Researcher: The target is bacterial cytochrome c: MRPRSMTLFAVFAAAATGSRLGAQAADAKANYDENCRKCHGVRGTPPKTMKEKFPKIATFDAKFLETHSVDSMVKVLTKGKNDDMKSFKDKMSPAELKAVAEYVHELQKAKP

The starting minibinder is: MDGDAIFRQILKNEPKLSPKDREVAAVFVRLAAESPGGAKEAEEKLKNELIRRGESALDATIDALYIRYLYEEAVEQQ

In silico complex, binder last:
């Protein structure tokens, strides 16, 4: 009599990546709102009080985005920029950091 | 111009403020009304209160600056 082998282990180790592009984009806006928006503004223009306190804070305008690639921004987010903008490596995965950097590049296309 | 009108304007400007940020904004409006130094004095008091509540110094600084921004925008709209 052979015992029935029940394979109860659902192997979820290999997540399909291609079908999740829309979900990562939605997560990017949420991650921007949670981690970046208070300082950098809803559309990448820092609030006046933030600019006053942190005069070197970046504005995500077309000139900034033309001179700062997604990859260079991911490096800054991973390592941190300074004491006022510390590393996000413990708050977002590498994929989430890339998606947020891509989202920032889309901010210049939005109109008020 | 009174604090209630300013607070209502903040909520109109940011209708999706979290429950925490709404409560913090209400605290700020009261602090600004009580403080002879106005919004800048209220910002420092709010920062210190948020630190006492357990926020890091950086987070409390950012939150107080953000709330002062919302307050000053609302005042200009009155």
């Amino acid at each position: 009599m052979r015992p029935r082998s029940m394979t109860l282990f659902a192997v979820f180790a290999a997540a399909a990546t291609g079908s999740r592009l829309g979900a990562q984009a939605a997560d990017a806006k949420a991650n921007y709102d949670e981690n970046c928006r208070k300082c950098h503004g809803v559309r990448g223009t820092p609030p006046k009080t933030m600019k006053e306190k942190f005069p070197k804070i970046a504005t995500f305008d077309a000139k900034f985005l033309e001179t700062h690639s997604v990859d260079s921004m991911v490096k800054v987010l991973t390592k941190g920029k300074n004491d006022d903008m510390k590393s996000f490596k413990d708050k977002m995965s590498p994929a989430e950091l890339k998606a947020v950097a891509e989202y920032v590049h889309e901010l210049q296309k939005a109109k008020p | 111009m009174d604090g209630d009108a300013i607070f209502r304007q903040i909520l109109k400007n940011e209708p999706k403020l979290s429950p925490k940020d709404r409560e913090v904004a209400a605290v700020f409006v009261r602090l600004a009304a009580e403080s002879p130094g106005g919004a800048k004095e209220a910002e420092e008091k709010l920062k210190n209160e948020l630190i006492r509540r357990g926020e890091s110094a950086l987070d409390a600084t950012i939150d107080a600056l953000y709330i002062r921004y919302l307050y000053e925008e609302a005042v200009e709209q009155q």

Modeller: All structures and outcomes here are computed predictions, plausible but unconfirmed by measurement.

Researcher: The first candidate makes L58E, I62T and E72M in the binder's fourth helix. Leu58 packs against target Asp84, Ile62 against target Lys38 and Cys39, and Glu72 grazes target Thr49. Should I expect binding to change?

Modeller: Yes, much for the worse, with no reliable pose predicted. Glu58 may repel Asp84, and threonine offers less nonpolar surface than isoleucine. The starting design remains the current lead.

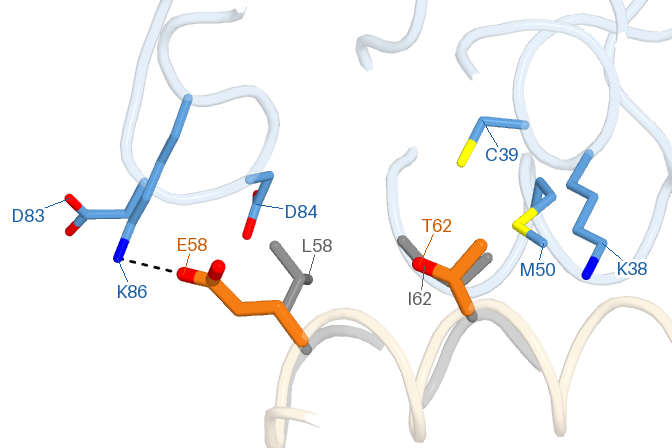
I62T and L58E near target Lys38, Cys39 and Asp84, with old side chains gray, new ones orange and target residues blue. Each close-up shows one of several predicted models, with close polar atoms joined by dashes; the text goes by what most predictions agree on, which may be fewer bonds.

Researcher: Of the residues replaced in M1Q, K16G and E72L, only Glu72 regularly reaches the target, brushing Thr49. Is this bad news for predicted binding?

Modeller: No, good news, and all three edits enter the current lead. Leu72 still just brushes Thr49 and the two loop residues make no lasting contact, so the contacts don't explain the gain.

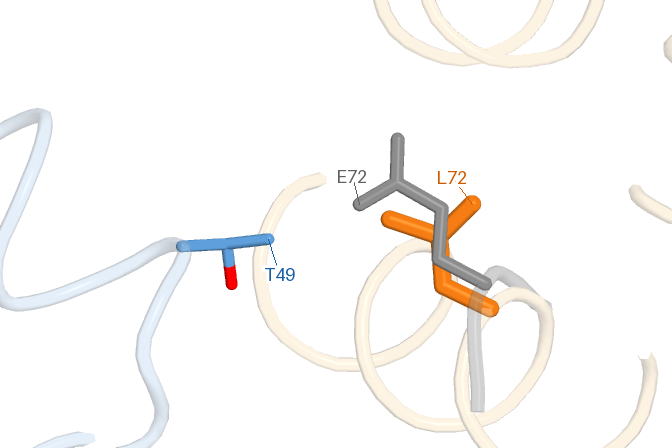
E72L beside target Thr49.

Researcher: Next are T61V, L65F and Y66A. Thr61 grazes target Lys53, and Tyr66 rests on target Lys38. Leu65 packs against target Thr49, Met50 and Lys53, with a backbone hydrogen bond to Thr49. Does the target get a stronger predicted partner?

Modeller: No, a far weaker one, lacking a dependable pose. Phenylalanine may crowd its site, while alanine cannot cover the lysine's hydrocarbon stem.

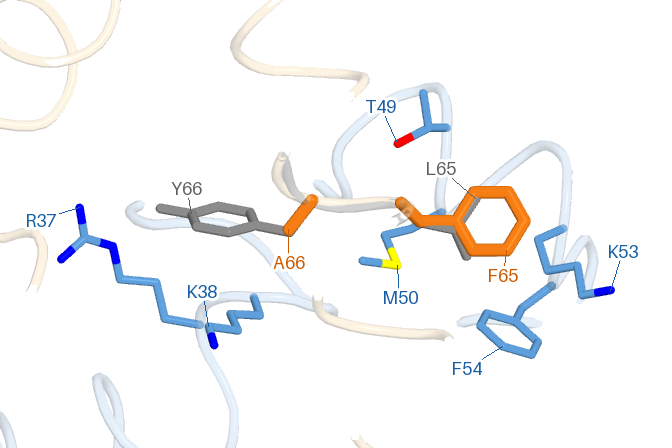
L65F and Y66A overlaid on the earlier pose, near target Lys38, Thr49 and Met50.

Researcher: Would D4E, S18T and D21E be expected to raise or lower binding? Only Asp21, in the second helix, holds the target, through a salt bridge to Lys38.

Modeller: Lower it, most likely. Glu21 pairs with both target Arg37 and Lys38, and the others still make no stable contact. The contacts don't account for the loss.

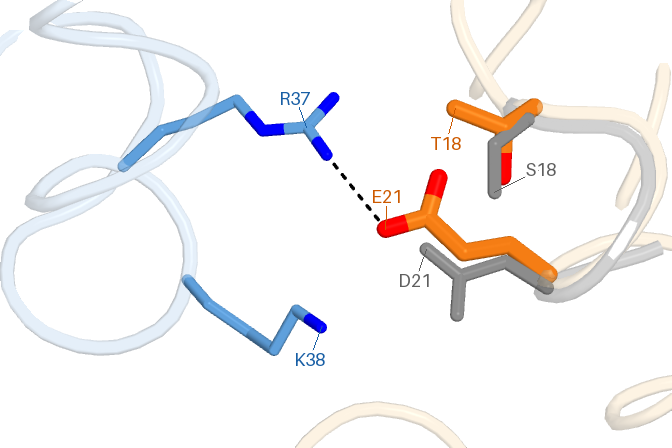
D21E and S18T, with target Arg37 and Lys38.

Researcher: E14D shortens a loop residue paired with target Arg37, Y66K replaces the ring on target Lys38, and E73F alters a residue without steady contact. Does predicted affinity go up or down?

Modeller: Sharply down, and the placement becomes uncertain. Aspartate may fall short of Arg37, and Lys66 would bring positive charge to an already positive patch.

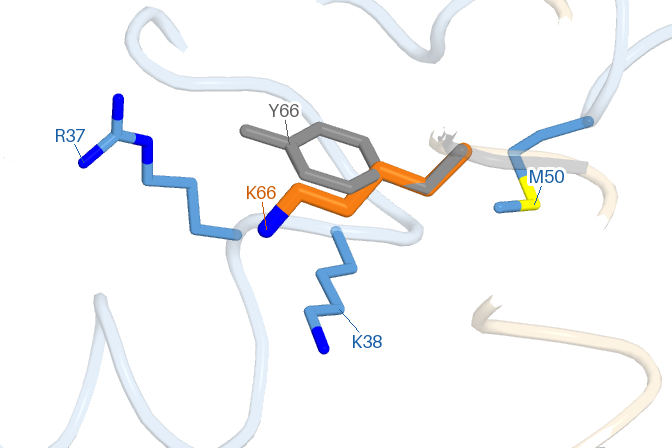
Y66K superimposed on the earlier pose, by target Arg37 and Lys38.

Researcher: L58K, I62N and L65H replace the nonpolar residues lying against target Asp84, Cys39 and Met50, respectively. Is this candidate modelled to bind more tightly than the current lead?

Modeller: No, far less tightly, with no convincing pose. Lysine could pair with Asp84, but making this whole strip polar probably costs too much packing.

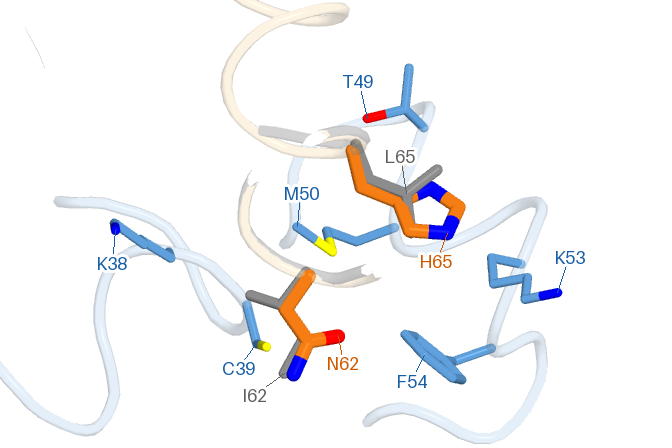
L65H and I62N on the earlier pose, near target Lys38, Cys39 and Met50.

Researcher: Should I expect E14K, I62M and L65D to leave binding intact? Glu14 pairs with target Arg37, Ile62 covers target Lys38 and Cys39, and Leu65 sits on target Thr49 and Met50.

Modeller: No, predicted binding is much worse and no pose is trustworthy. Lys14 probably repels Arg37, and burying aspartate beside Met50 would be costly.

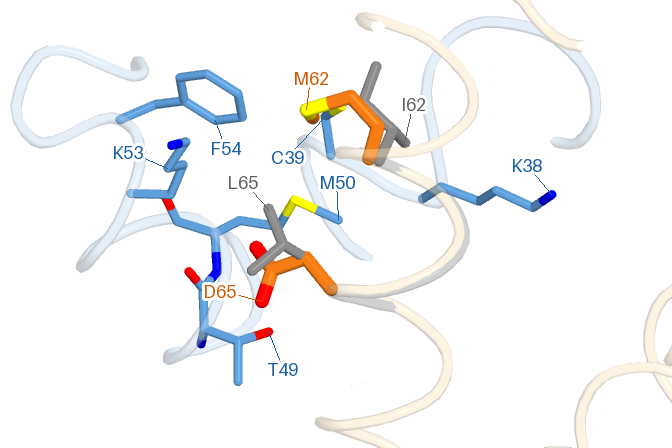
I62M and L65D laid over the earlier pose, near target Cys39, Thr49 and Met50.

Researcher: D21E, T61E and L65S change the residues bridging to target Lys38, grazing target Lys53 and packing around target Met50. Good or bad news for predicted binding?

Modeller: Very bad news, despite new contacts. Binder Glu61 and Glu43 pair with Lys53, Ser65 hydrogen-bonds to target Thr49 and touches Met50, and binder Leu58 and Ile62 reach target Phe54. But Glu21 hardly meets Lys38, and losing that salt bridge, along with leucine's bulk, may outweigh the gains.

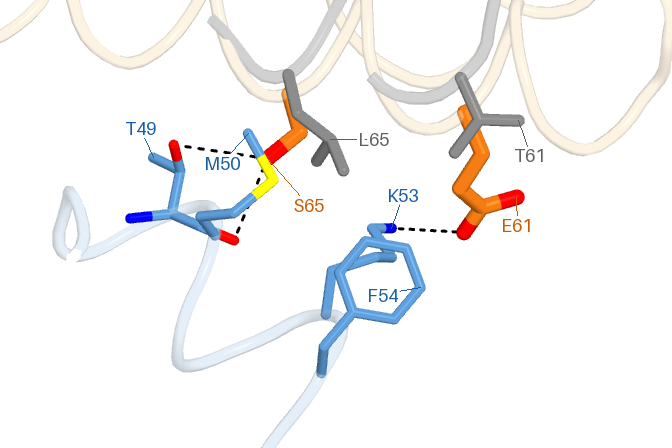
L65S and T61E, with target Thr49, Met50 and Lys53.

Researcher: In R8K, D63T and A64V, the only old residue with a steady contact is Asp63, salt-bridged to target Lys38. Is this a stronger predicted partner than the current lead?

Modeller: No, a much weaker one. Thr63 only skims Lys38 and the other two gain nothing, though binder Leu58 reaches target Phe54. The missing negative charge is the likeliest cause.

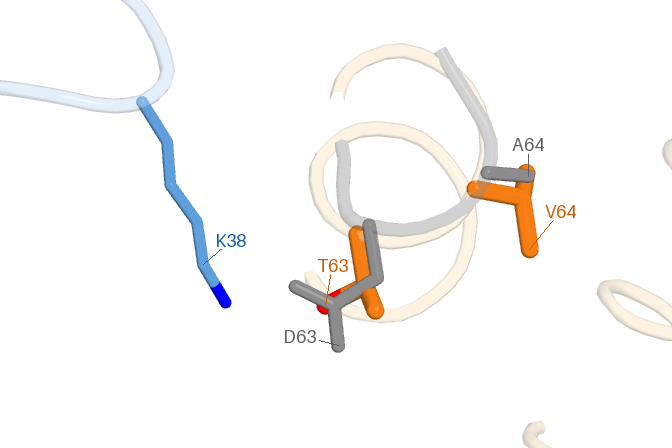
D63T and A64V, with target Lys38.

Researcher: Would L58Y, Y66Q and E73Y likely raise or lower binding? Leu58 touches target Asp84, Tyr66 touches target Lys38, and Glu73 has no regular partner.

Modeller: Lower it greatly, leaving the predicted pose in doubt. Glutamine lacks a flat face for Lys38 to rest on, and Tyr58 may be too bulky.

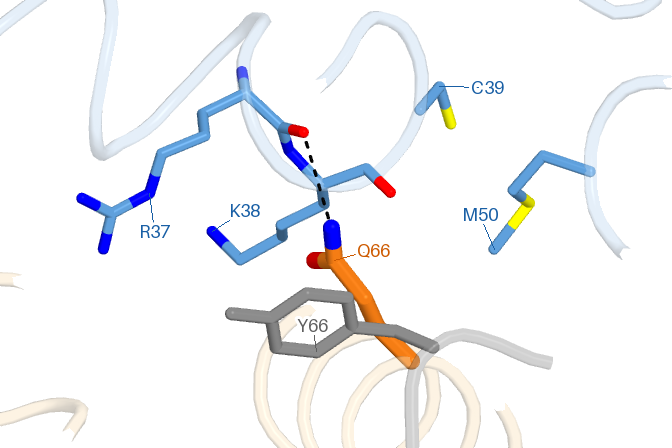
Y66Q near target Arg37, Lys38 and Cys39.

Researcher: D63E and Y66E change the acid and the ring that meet target Lys38, while E73L lies outside the contacts. Which way does computed affinity move?

Modeller: Far down, with no settled pose. Acids seem natural beside lysine, but charge may be no substitute for the ring's packing, and Glu63 may overreach.

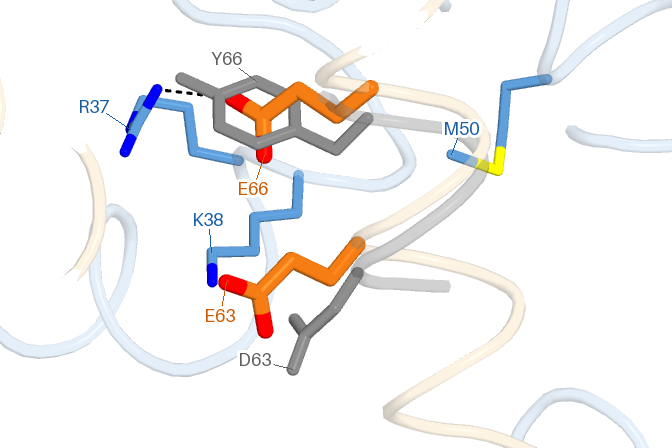
Y66E and D63E by target Arg37 and Lys38.

Researcher: D21A, I62L and Y66N all replace residues contacting target Lys38, and Ile62 also touches target Cys39. Is predicted binding tighter?

Modeller: No, much looser, and the model cannot place the binder securely. Removing both an acid and a ring from Lys38 probably matters, which obscures leucine's own effect.

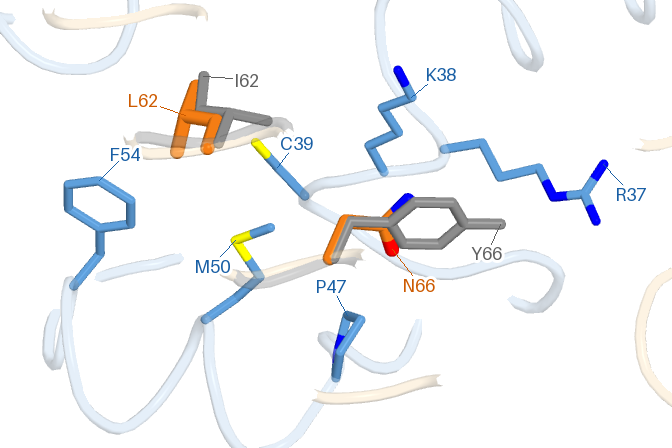
Y66N and I62L set on the earlier pose, near target Lys38 and Cys39.

Researcher: Now E14Q, T61N and R68N. Glu14 bridges to target Arg37, Thr61 brushes target Lys53, and Arg68 lightly touches target Thr49 and Glu52. Should I expect a change in binding?

Modeller: Yes, a large predicted decline, without a clear pose. Glutamine keeps glutamate's length but not its charge, suggesting that charge counts, though the asparagines may share the blame.

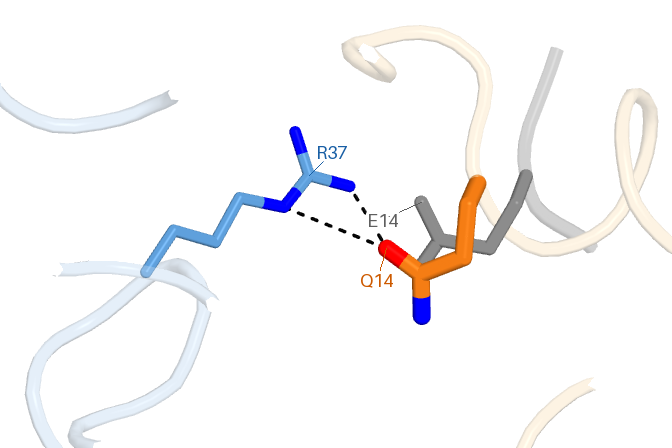
E14Q beside target Arg37.

Researcher: Take V29I, L65T and L72E. Val29 has no steady contact, Leu65 packs on target Thr49, Met50 and Lys53, and Leu72 grazes Thr49. Is that bad news for predicted binding?

Modeller: No, good news, and this becomes the current lead, with the original Glu72 restored. Thr65 keeps the backbone hydrogen bond to Thr49 and packs against Thr49 and Met50. Binder Glu43 pairs with Lys53, binder Leu58 and Ile62 reach target Phe54, and Ile29 and Glu72 add no contacts.

A smaller residue at 65 may let the helix settle closer. Yet the Ser65 candidate gains those same contacts and fares badly, so they aren't sufficient, and no single edit can be credited.

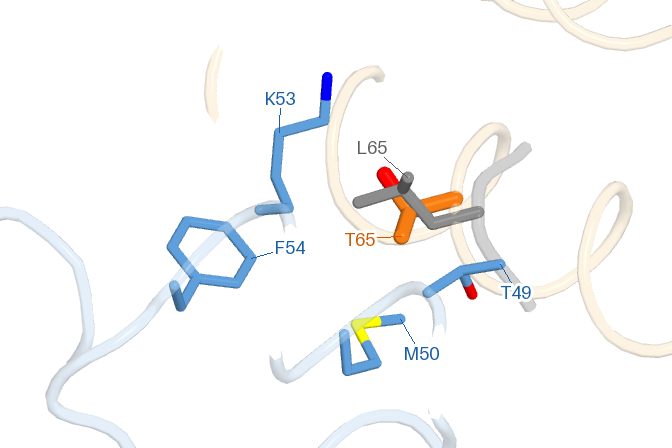
L65T among target Thr49, Met50, Lys53 and Phe54.

Researcher: E14Y, T65V and Y69L replace the acid at target Arg37, the threonine at target Thr49 and Met50, and a ring against target Pro47 and Thr49. Does this make a stronger predicted partner?

Modeller: No, a far weaker one, with no credible pose. Valine resembles threonine in shape, so I suspect the lost salt bridge or the lost ring against proline.

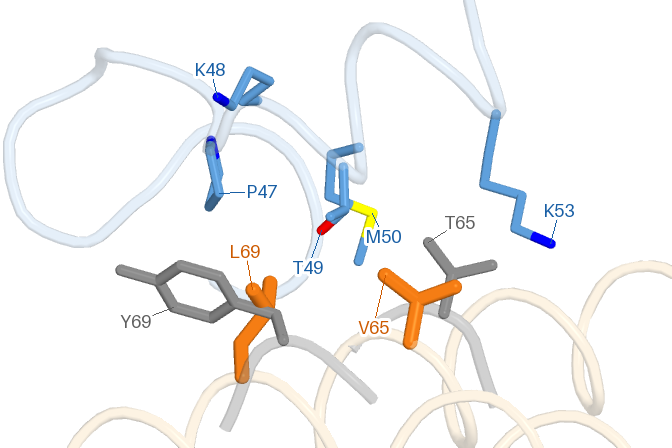
T65V and Y69L near target Pro47, Thr49 and Met50.

Researcher: Would E14Y, L58V and R68E be expected to raise or lower binding? Glu14 pairs with target Arg37, and Leu58 packs on target Phe54, Asp84 and Lys86. Arg68 lies against target Thr49 and bridges to target Glu52.

Modeller: Lower it steeply, with the predicted pose unresolved. Tyr14 cannot form the salt bridge, Glu68 probably repels Glu52, and valine has less reach than leucine.

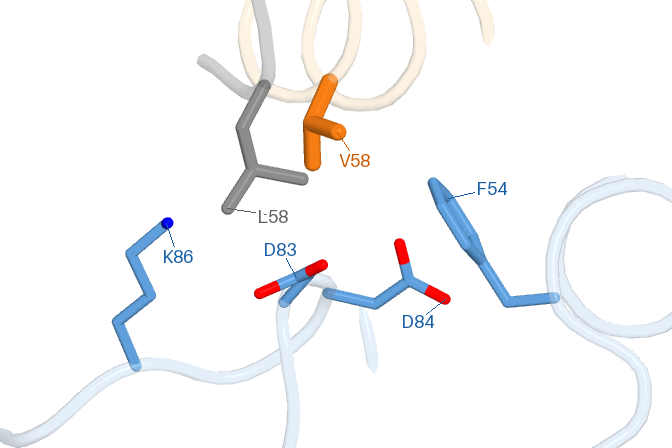
L58V near target Phe54, Asp84 and Lys86.

Researcher: Which design is best overall, and what does this target want?

Modeller: The best predicted binder carries M1Q, K16G, V29I and L65T, and has a confidently modelled interface: QDGDAIFRQILKNEPGLSPKDREVAAVFIRLAAESPGGAKEAEEKLKNELIRRGESALDATIDATYIRYLYEEAVEQQ

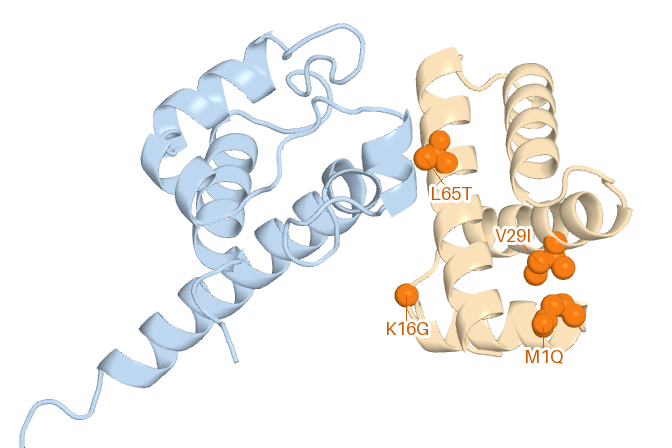
The final complex, target pale blue and binder pale orange, with side chains that differ from the start as orange spheres.

Modeller: The predictions favor acids facing the target's basic residues: binder Glu14 at Arg37, Asp21 and Asp63 at Lys38, and Glu43 at Lys53. Binder Arg68 complements target Glu52.

They also favor close packing along the binder's fourth helix: aliphatic Leu58 and Ile62 around target Phe54, Thr61 against target Lys53, compact Thr65 against target Thr49 and Met50, and the rings of Tyr66 on target Lys38 and Tyr69 on target Pro47.

They disfavor removing or reversing those charges, making positions 58 and 62 polar, and giving up either tyrosine. Because every candidate combines edits, each preference is an inference, and extra contacts alone don't guarantee better predicted binding.